# Mutating a minibinder against a helix-turn-helix domain protein

A phenylalanine near the end of the last helix marks the binding site on the target, a helix-turn-helix domain protein. An 87-residue minibinder lays its first and third helices around this ring. All structures and binding effects described here come from computation, and none has been measured.

Target sequence: MTVNEKLKKIVEEKGLKQSYLCEHTGMTADAISRILNSNRKVTAEEFLGICQVLDVDPRQFFKQSA

Starting binder: SSEEEFSKAFHGLKDSLEEYIKRLLRKYRRKMRKEGASKKDIRKFRKLKRALRYAKLDARAYKKGEIDKAMDYFFKALDLVMEVLDD

Predicted structure:
């Protein structure tokens, strides 16, 4: 799974709305939607900001196992 | 494969990480000049300078096709940025 796909999975697992991400990251709804639907690559700043809101360690996206 | 998927995400993230580090360095440099350099701000700035060095090493390794080295440097840079953001 790509980083974008893993982010979408975590958002769905936590039951968070995209509007919640927009509010707490300060990103636009369009940017969040395009990232979560894999329409463009996430930038490092966006990735770290989203991870902070999701309360997940960014390193987990690069682990090989389950 | 997961390595190919990682390589795609890595390519986009590595370039944007270097630019993000540069912006953070400018932010803290301005803050310290305007408001005086706190011990905490100095610590963050030094970590960001080290992170920038790793980001540049990442770019060089990637250009040479040394993907394993590039990934190692990327994680070292990422770790330092996360420490600054969490501090």

That phenylalanine, target F62, meets binder F6, L13, F74 and F75. Target V3, A44, F47, L48 and P58 extend the nonpolar surface, while target E45 and R59 form salt bridges with binder R23 and D79. Every mutation is in the binder, and each candidate is made from and compared with the running best, initially the starting design.

## L17F, D79Q and V81Y

L17 rests against target A44, D79 pairs with target R59, and V81 grazes target L48. Predicted affinity decreases sharply, and no reliable complex emerges. Two added rings may crowd the interface while glutamine gives up the salt bridge, but these effects cannot be separated.

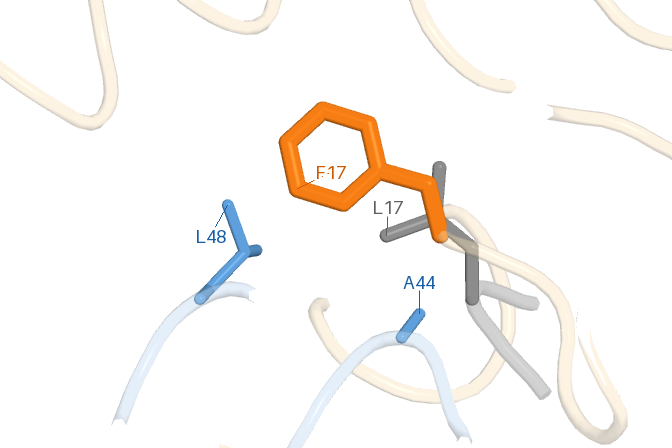
L17F near target A44 and L48, with the old side chain gray, the new one orange and target residues blue, as in all close-ups. In every panel, a dashed line is a polar contact in that particular model; the text counts only contacts that most of the models share.

## F6V, Y62F and M82L

F6 lies against target F62 and M82 against target L48 and P58; the binder's own Y62, in helix 2, makes no lasting contact. The candidate ranks better and becomes the running best. V6 still meets target F62, L82 lies on target P58 and R59, and binder F62 stays out of the interface. Binder L78 now reaches target F62, and binder E5 pairs with target K6. The more compact side chains may let the helices settle closer, though no single mutation can be credited.

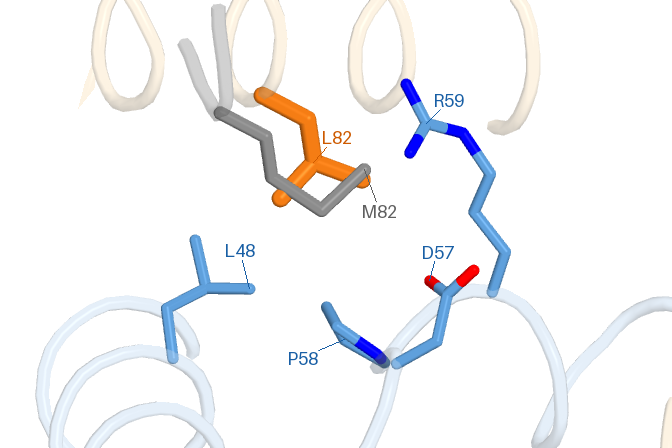
M82L beside target L48, D57, P58 and R59.

## V6I and F74N

V6 and F74 both touch target F62. Their joint replacement is predicted to diminish binding greatly. Neither I6 nor N74 holds a steady contact, and binder L78 also loses the ring, so stripping away its nonpolar cover is the likely cost.

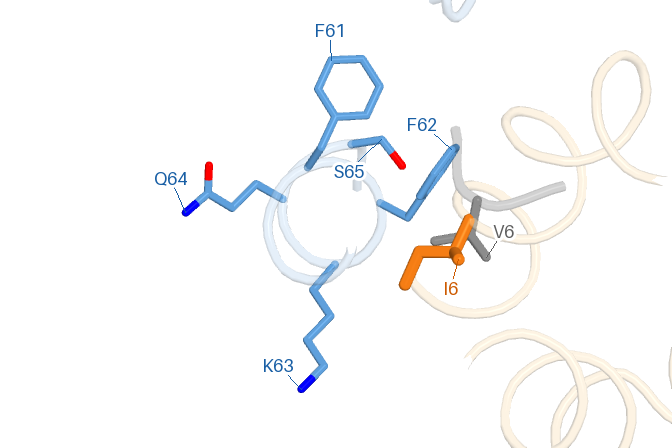
V6I with target F61 through S65.

## V6K, G12M and L17V

V6 contacts target F62, G12 skims target K41 and V42, and L17 covers target A44. The result is far inferior by the score. Binder K6 turns to target Q64, M12 reaches target T2 and K41, and V17 keeps target A44, which binder L13 loses. The new peripheral contacts apparently cannot replace the central ones.

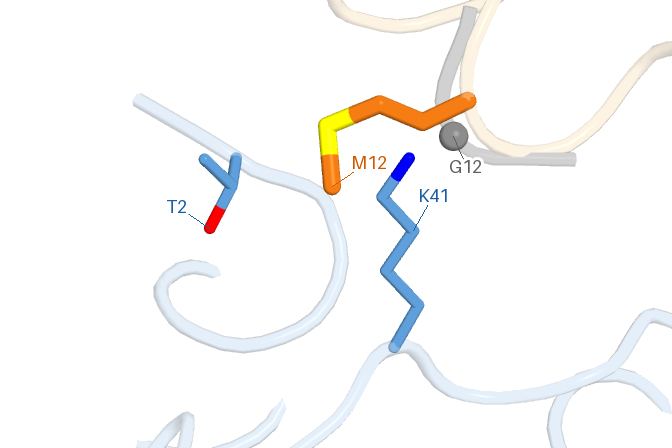
G12M beside target T2 and K41.

## L17K, F75Y and L85W

L17, F75 and L85 sit on target A44, F62 and L48, respectively. This candidate ranks much worse and has no dependable binding mode. A charge, a hydroxyl and a bulky indole all enter nonpolar contacts, and any could be responsible.

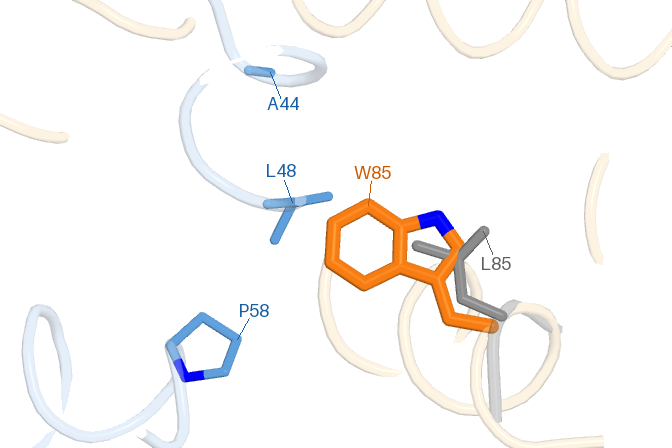
L85W laid onto the earlier design's pose, with target A44, L48 and P58.

## S2Q, Y20W and L82F

S2 has no stable partner, Y20 leans on target E45 and L48, and L82 meets target P58 and R59. Predicted affinity falls steeply, leaving the binder's placement uncertain. The larger side chains at 20 and 82 plausibly exceed the available room.

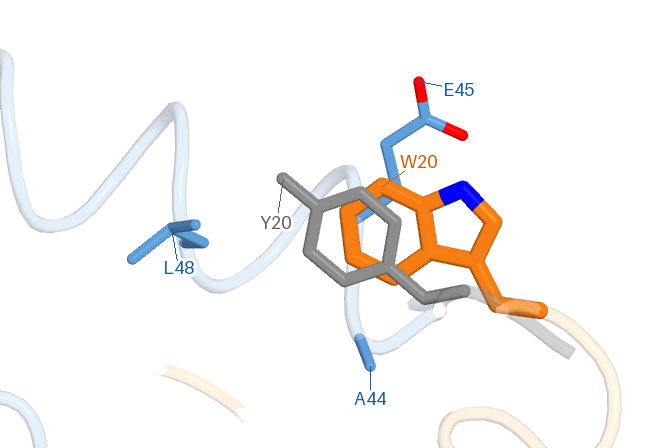
Y20W near target A44, E45 and L48.

## K8E, L17N and L82F

K8 brushes target M1 and T2, L17 contacts target A44, and L82 lies on target P58 and R59. The combination ranks far worse, without a convincing pose. Asparagine may be too polar for the methyl group of target A44, although the charge reversal and added ring could also contribute.

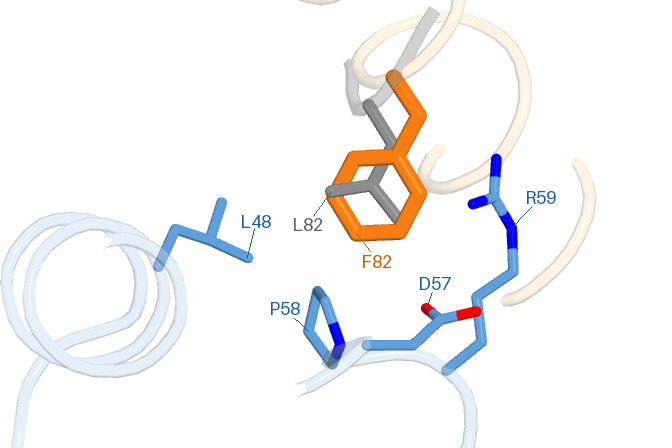
L82F laid onto the earlier design's pose, with target L48, D57, P58 and R59.

## S2L, D79Y and L85M

S2 is free of steady contacts, D79 forms the salt bridge to target R59, and L85 touches target L48. Predicted affinity decreases by a large margin. L2 remains unengaged, Y79 lies against target R59 and hydrogen bonds to target D57, and M85 spans target L48 and Q52. Helix 3 gains contacts, but helix 1 loses its hold through E5, V6 and Y20. That loss and the missing R59 salt bridge probably outweigh the gains.

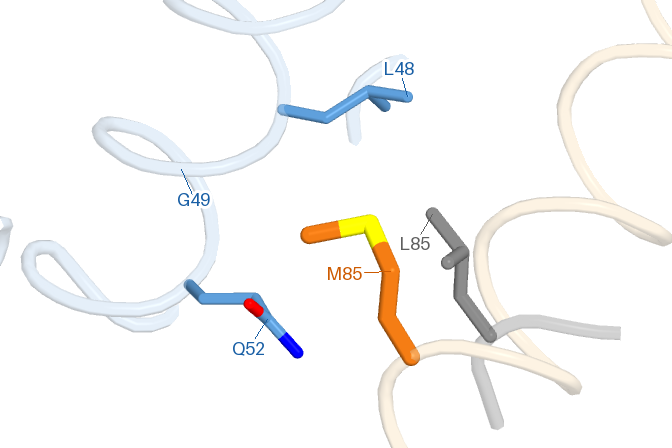
L85M beside target L48, G49 and Q52.

## H11Q and V81I

H11 and V81 only graze target K41 and L48, respectively. These mild substitutions are predicted to diminish binding severely, and no trustworthy complex forms. The sparse original contacts do not explain why.

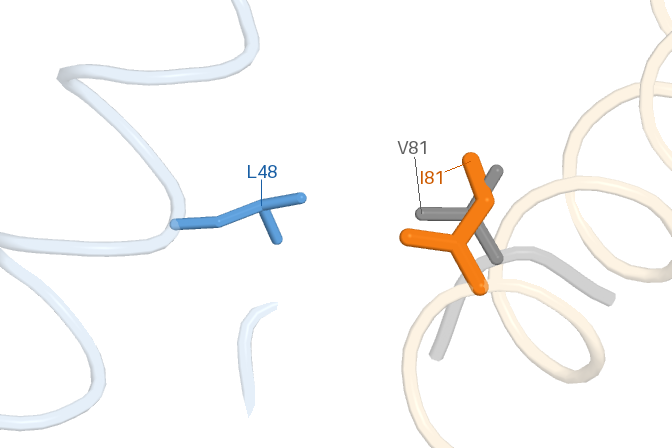
V81I beside target L48.

## L13F and L78I

L13 nests among target V3, V42, A44, F47 and F62, while L78 bridges target L48 and F62. The pair is markedly inferior by the score, with no reliable pose. Both positions stay hydrophobic, which suggests that shape matters: a ring may overfill the pocket, and isoleucine branches closer to the backbone than leucine.

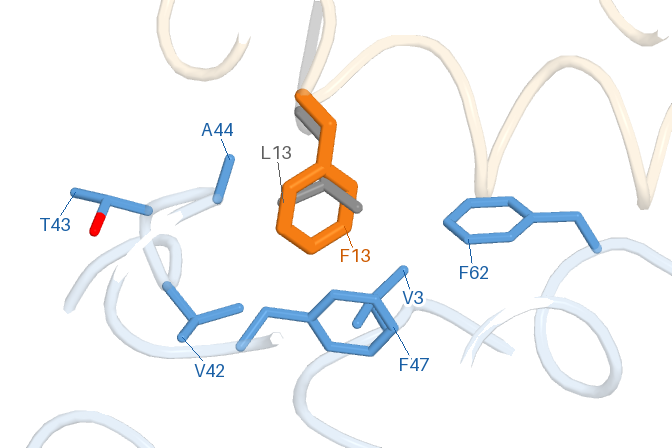
L13F among target V3, V42, T43, A44, F47 and F62.

## S16A and A55S

S16 touches target T43 and hydrogen bonds to the backbone of target A44; A55, in helix 2, has no steady contact. The candidate ranks much worse. The binder docks differently, with A16 against target R59 and F62 and S55 still unengaged. The serine hydroxyl may fix the position of helix 1, though an effect of A55S on the fold is possible.

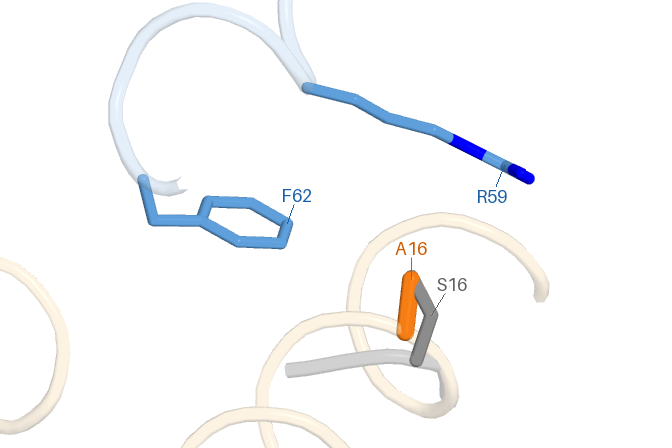
S16A with the old binder laid onto the new pose, near target R59 and F62.

## L13A and F75Q

L13 fills the pocket lined by target V3, F47 and F62, and F75 also touches that last ring. Predicted affinity drops heavily, and the docking becomes uncertain. Alanine presumably leaves a cavity, while glutamine replaces an aromatic contact with a polar group.

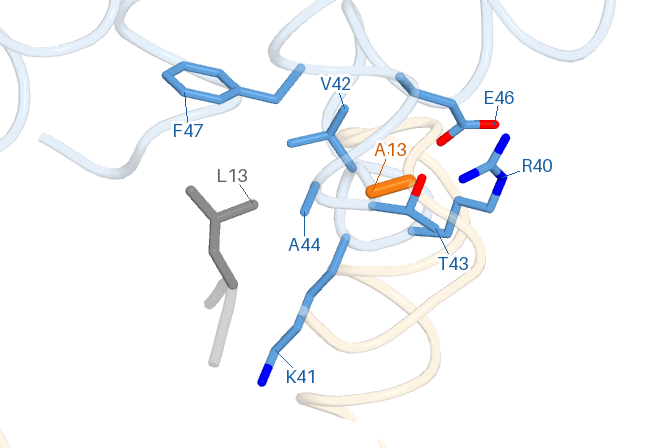
L13A laid onto the earlier design's pose, with target R40 through A44, E46 and F47.

## A9V and L17Q

A9 sits against target F62 and L17 against target A44. This variant is far inferior by the score. The pose shifts: V9 meets target V3 and F61, Q17 scarcely reaches target A44, and binder L13 loses that residue. Extra bulk at 9 or polarity at 17 may displace helix 1.

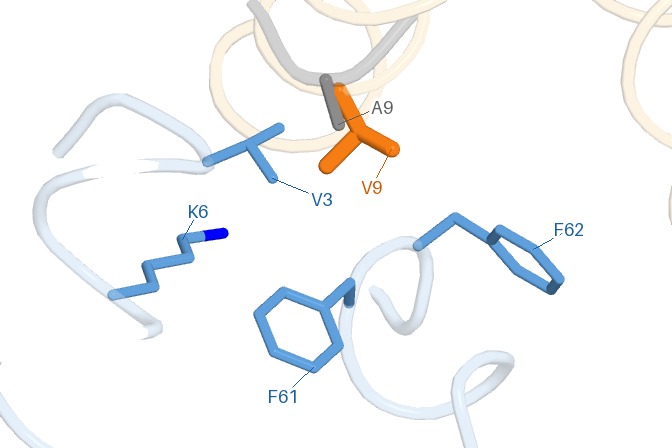
A9V with target V3, K6, F61 and F62.

## F74W, F75H and L82F

F74 and F75 flank target F62, and L82 contacts target P58 and R59. Together the mutations are predicted to diminish binding strongly, and no credible pose results. Aromatic character alone seems insufficient here, although L82F, present in two earlier poorly ranked candidates, may share the blame.

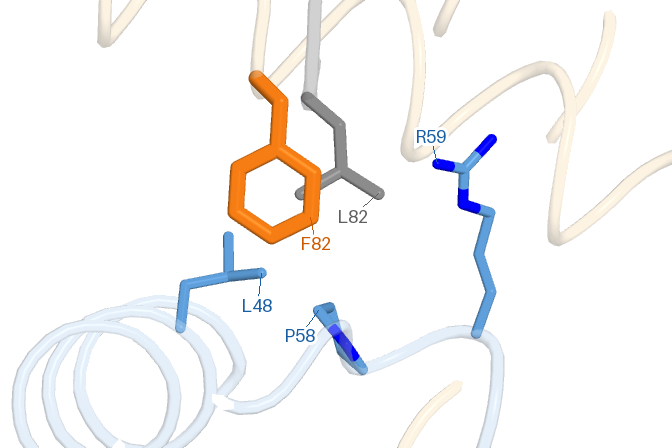
L82F near target L48, P58 and R59.

## E5L, L13Q and L78Q

E5 pairs with target K6, L13 occupies the central pocket, and L78 lies on target L48 and F62. The candidate ranks far worse and lacks a settled binding mode. Burying two polar amides in a nonpolar patch is probably costly, and the salt bridge is removed as well.

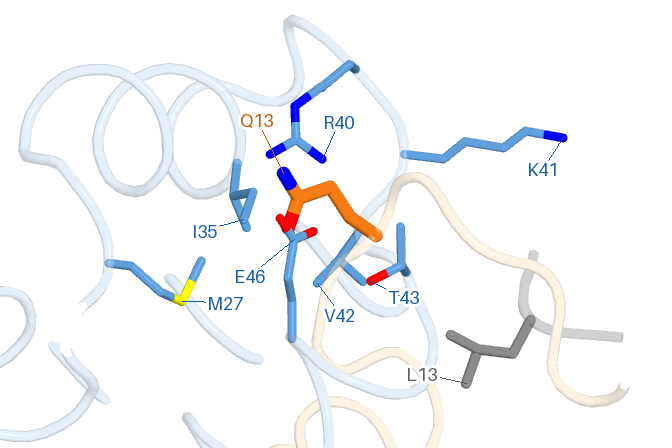
L13Q laid onto the earlier design's pose, with target M27, I35, R40 through T43 and E46.

## G12A and D72K

G12 skims target K41 and V42, and D72 in helix 3 has no lasting partner. Predicted affinity increases greatly, making this the running best. A12 touches the same residues just as lightly and K72 stays unengaged, while binder F75 gains target R59. These contacts hardly explain so large a gain. Alanine may stabilize helix 1 relative to glycine, or lysine may improve the charge balance, but neither is tested alone.

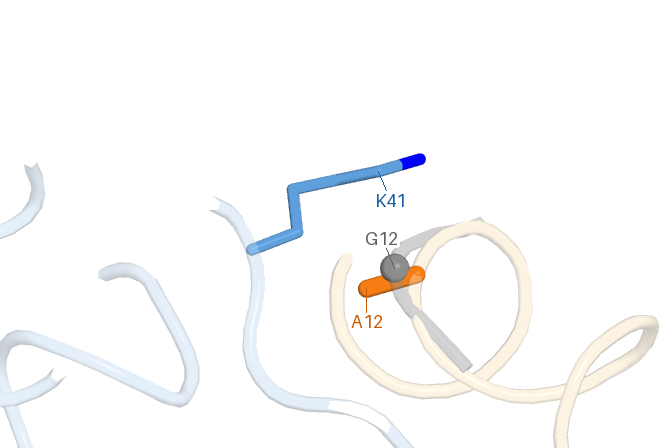
G12A beside target K41.

## S1N and E5I

S1 makes no steady contact, whereas E5 hydrogen bonds to the backbone of target M1 and forms a salt bridge with target K6. The candidate is much inferior by the score. N1 finds no partner, I5 only brushes target M1 and F61, and binder F75 loses target R59. Removal of the glutamate's polar anchoring is the likelier cause.

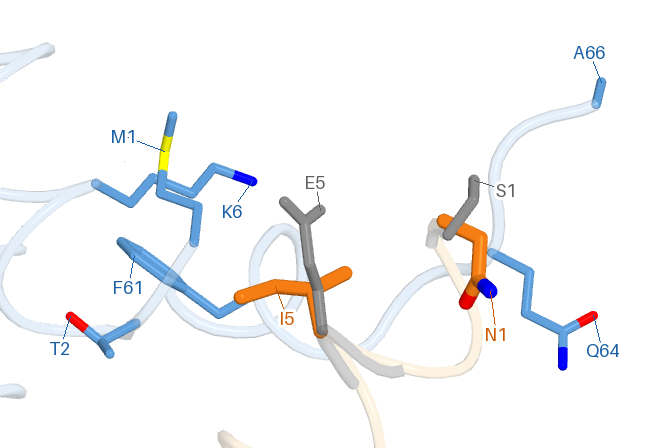
E5I and S1N with target M1, T2, K6, F61, Q64 and A66.

## E5F, V6Y and F10T

E5 engages target M1 and K6, V6 rests on target F62, and F10 grazes the same ring. Predicted affinity decreases sharply. F5 spreads across target F61 through Q64, Y6 makes only slight contact with target F62, and T10 settles against it. New backbone hydrogen bonds appear, but binder S16 and L17 release target T43 and A44. Remodelling the start of helix 1 seems to cost its grip farther along.

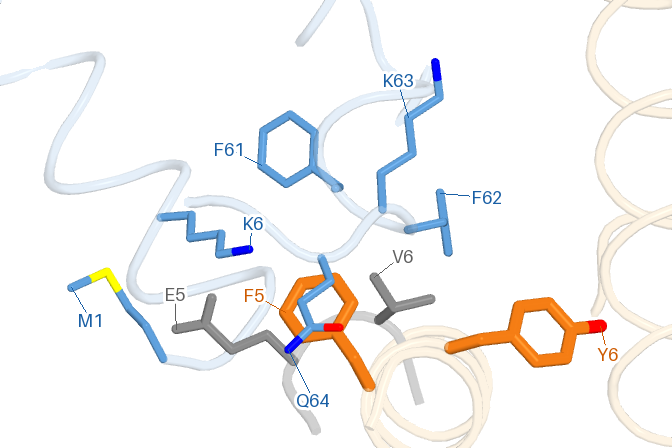
E5F and V6Y with target M1, K6 and F61 through Q64.

## The final design

The overall best carries F6V, Y62F, M82L, G12A and D72K. It ranks far better than the starting design, and its interface is predicted with confidence.

Final binder: SSEEEVSKAFHALKDSLEEYIKRLLRKYRRKMRKEGASKKDIRKFRKLKRALRYAKLDARAFKKGEIDKAMKYFFKALDLVLEVLDD

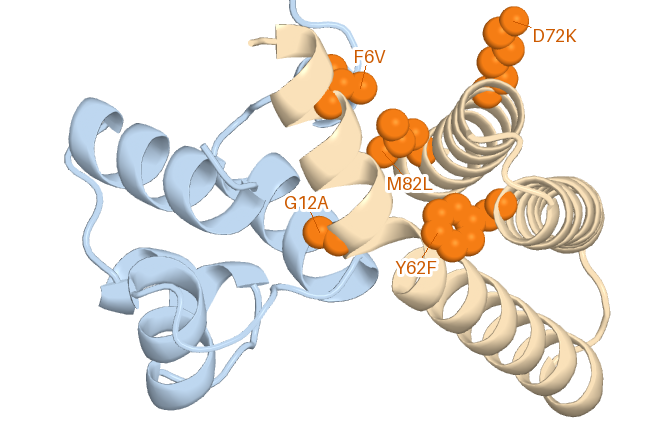
The final complex, with the target pale blue, the binder pale orange and side chains that differ from the start as orange spheres.

## What this target wants

Because mutations are always tested in groups, these preferences are inferences. The predictions favor a closely fitted nonpolar cover for target F62, made of small V6 and A9, aromatic F74 and F75, and leucines at binder positions 13 and 78. L13 also fills the adjoining pocket, where larger, smaller and polar replacements all appear in poorly ranked candidates. Leucine is likewise favored at 17, 82 and 85, against target A44, P58 and L48, with Y20 lying across target E45 and L48.

Around this core, the predictions favor acidic E5 and D79 opposite target K6 and R59, basic R23 opposite target E45, and the S16 hydroxyl at the backbone of target A44. Alanine at 12 and lysine at 72 are favored as a pair, despite little direct contact. They disfavor polar groups in the nonpolar patch, larger rings at fitted positions, and new peripheral contacts gained at the expense of these anchors.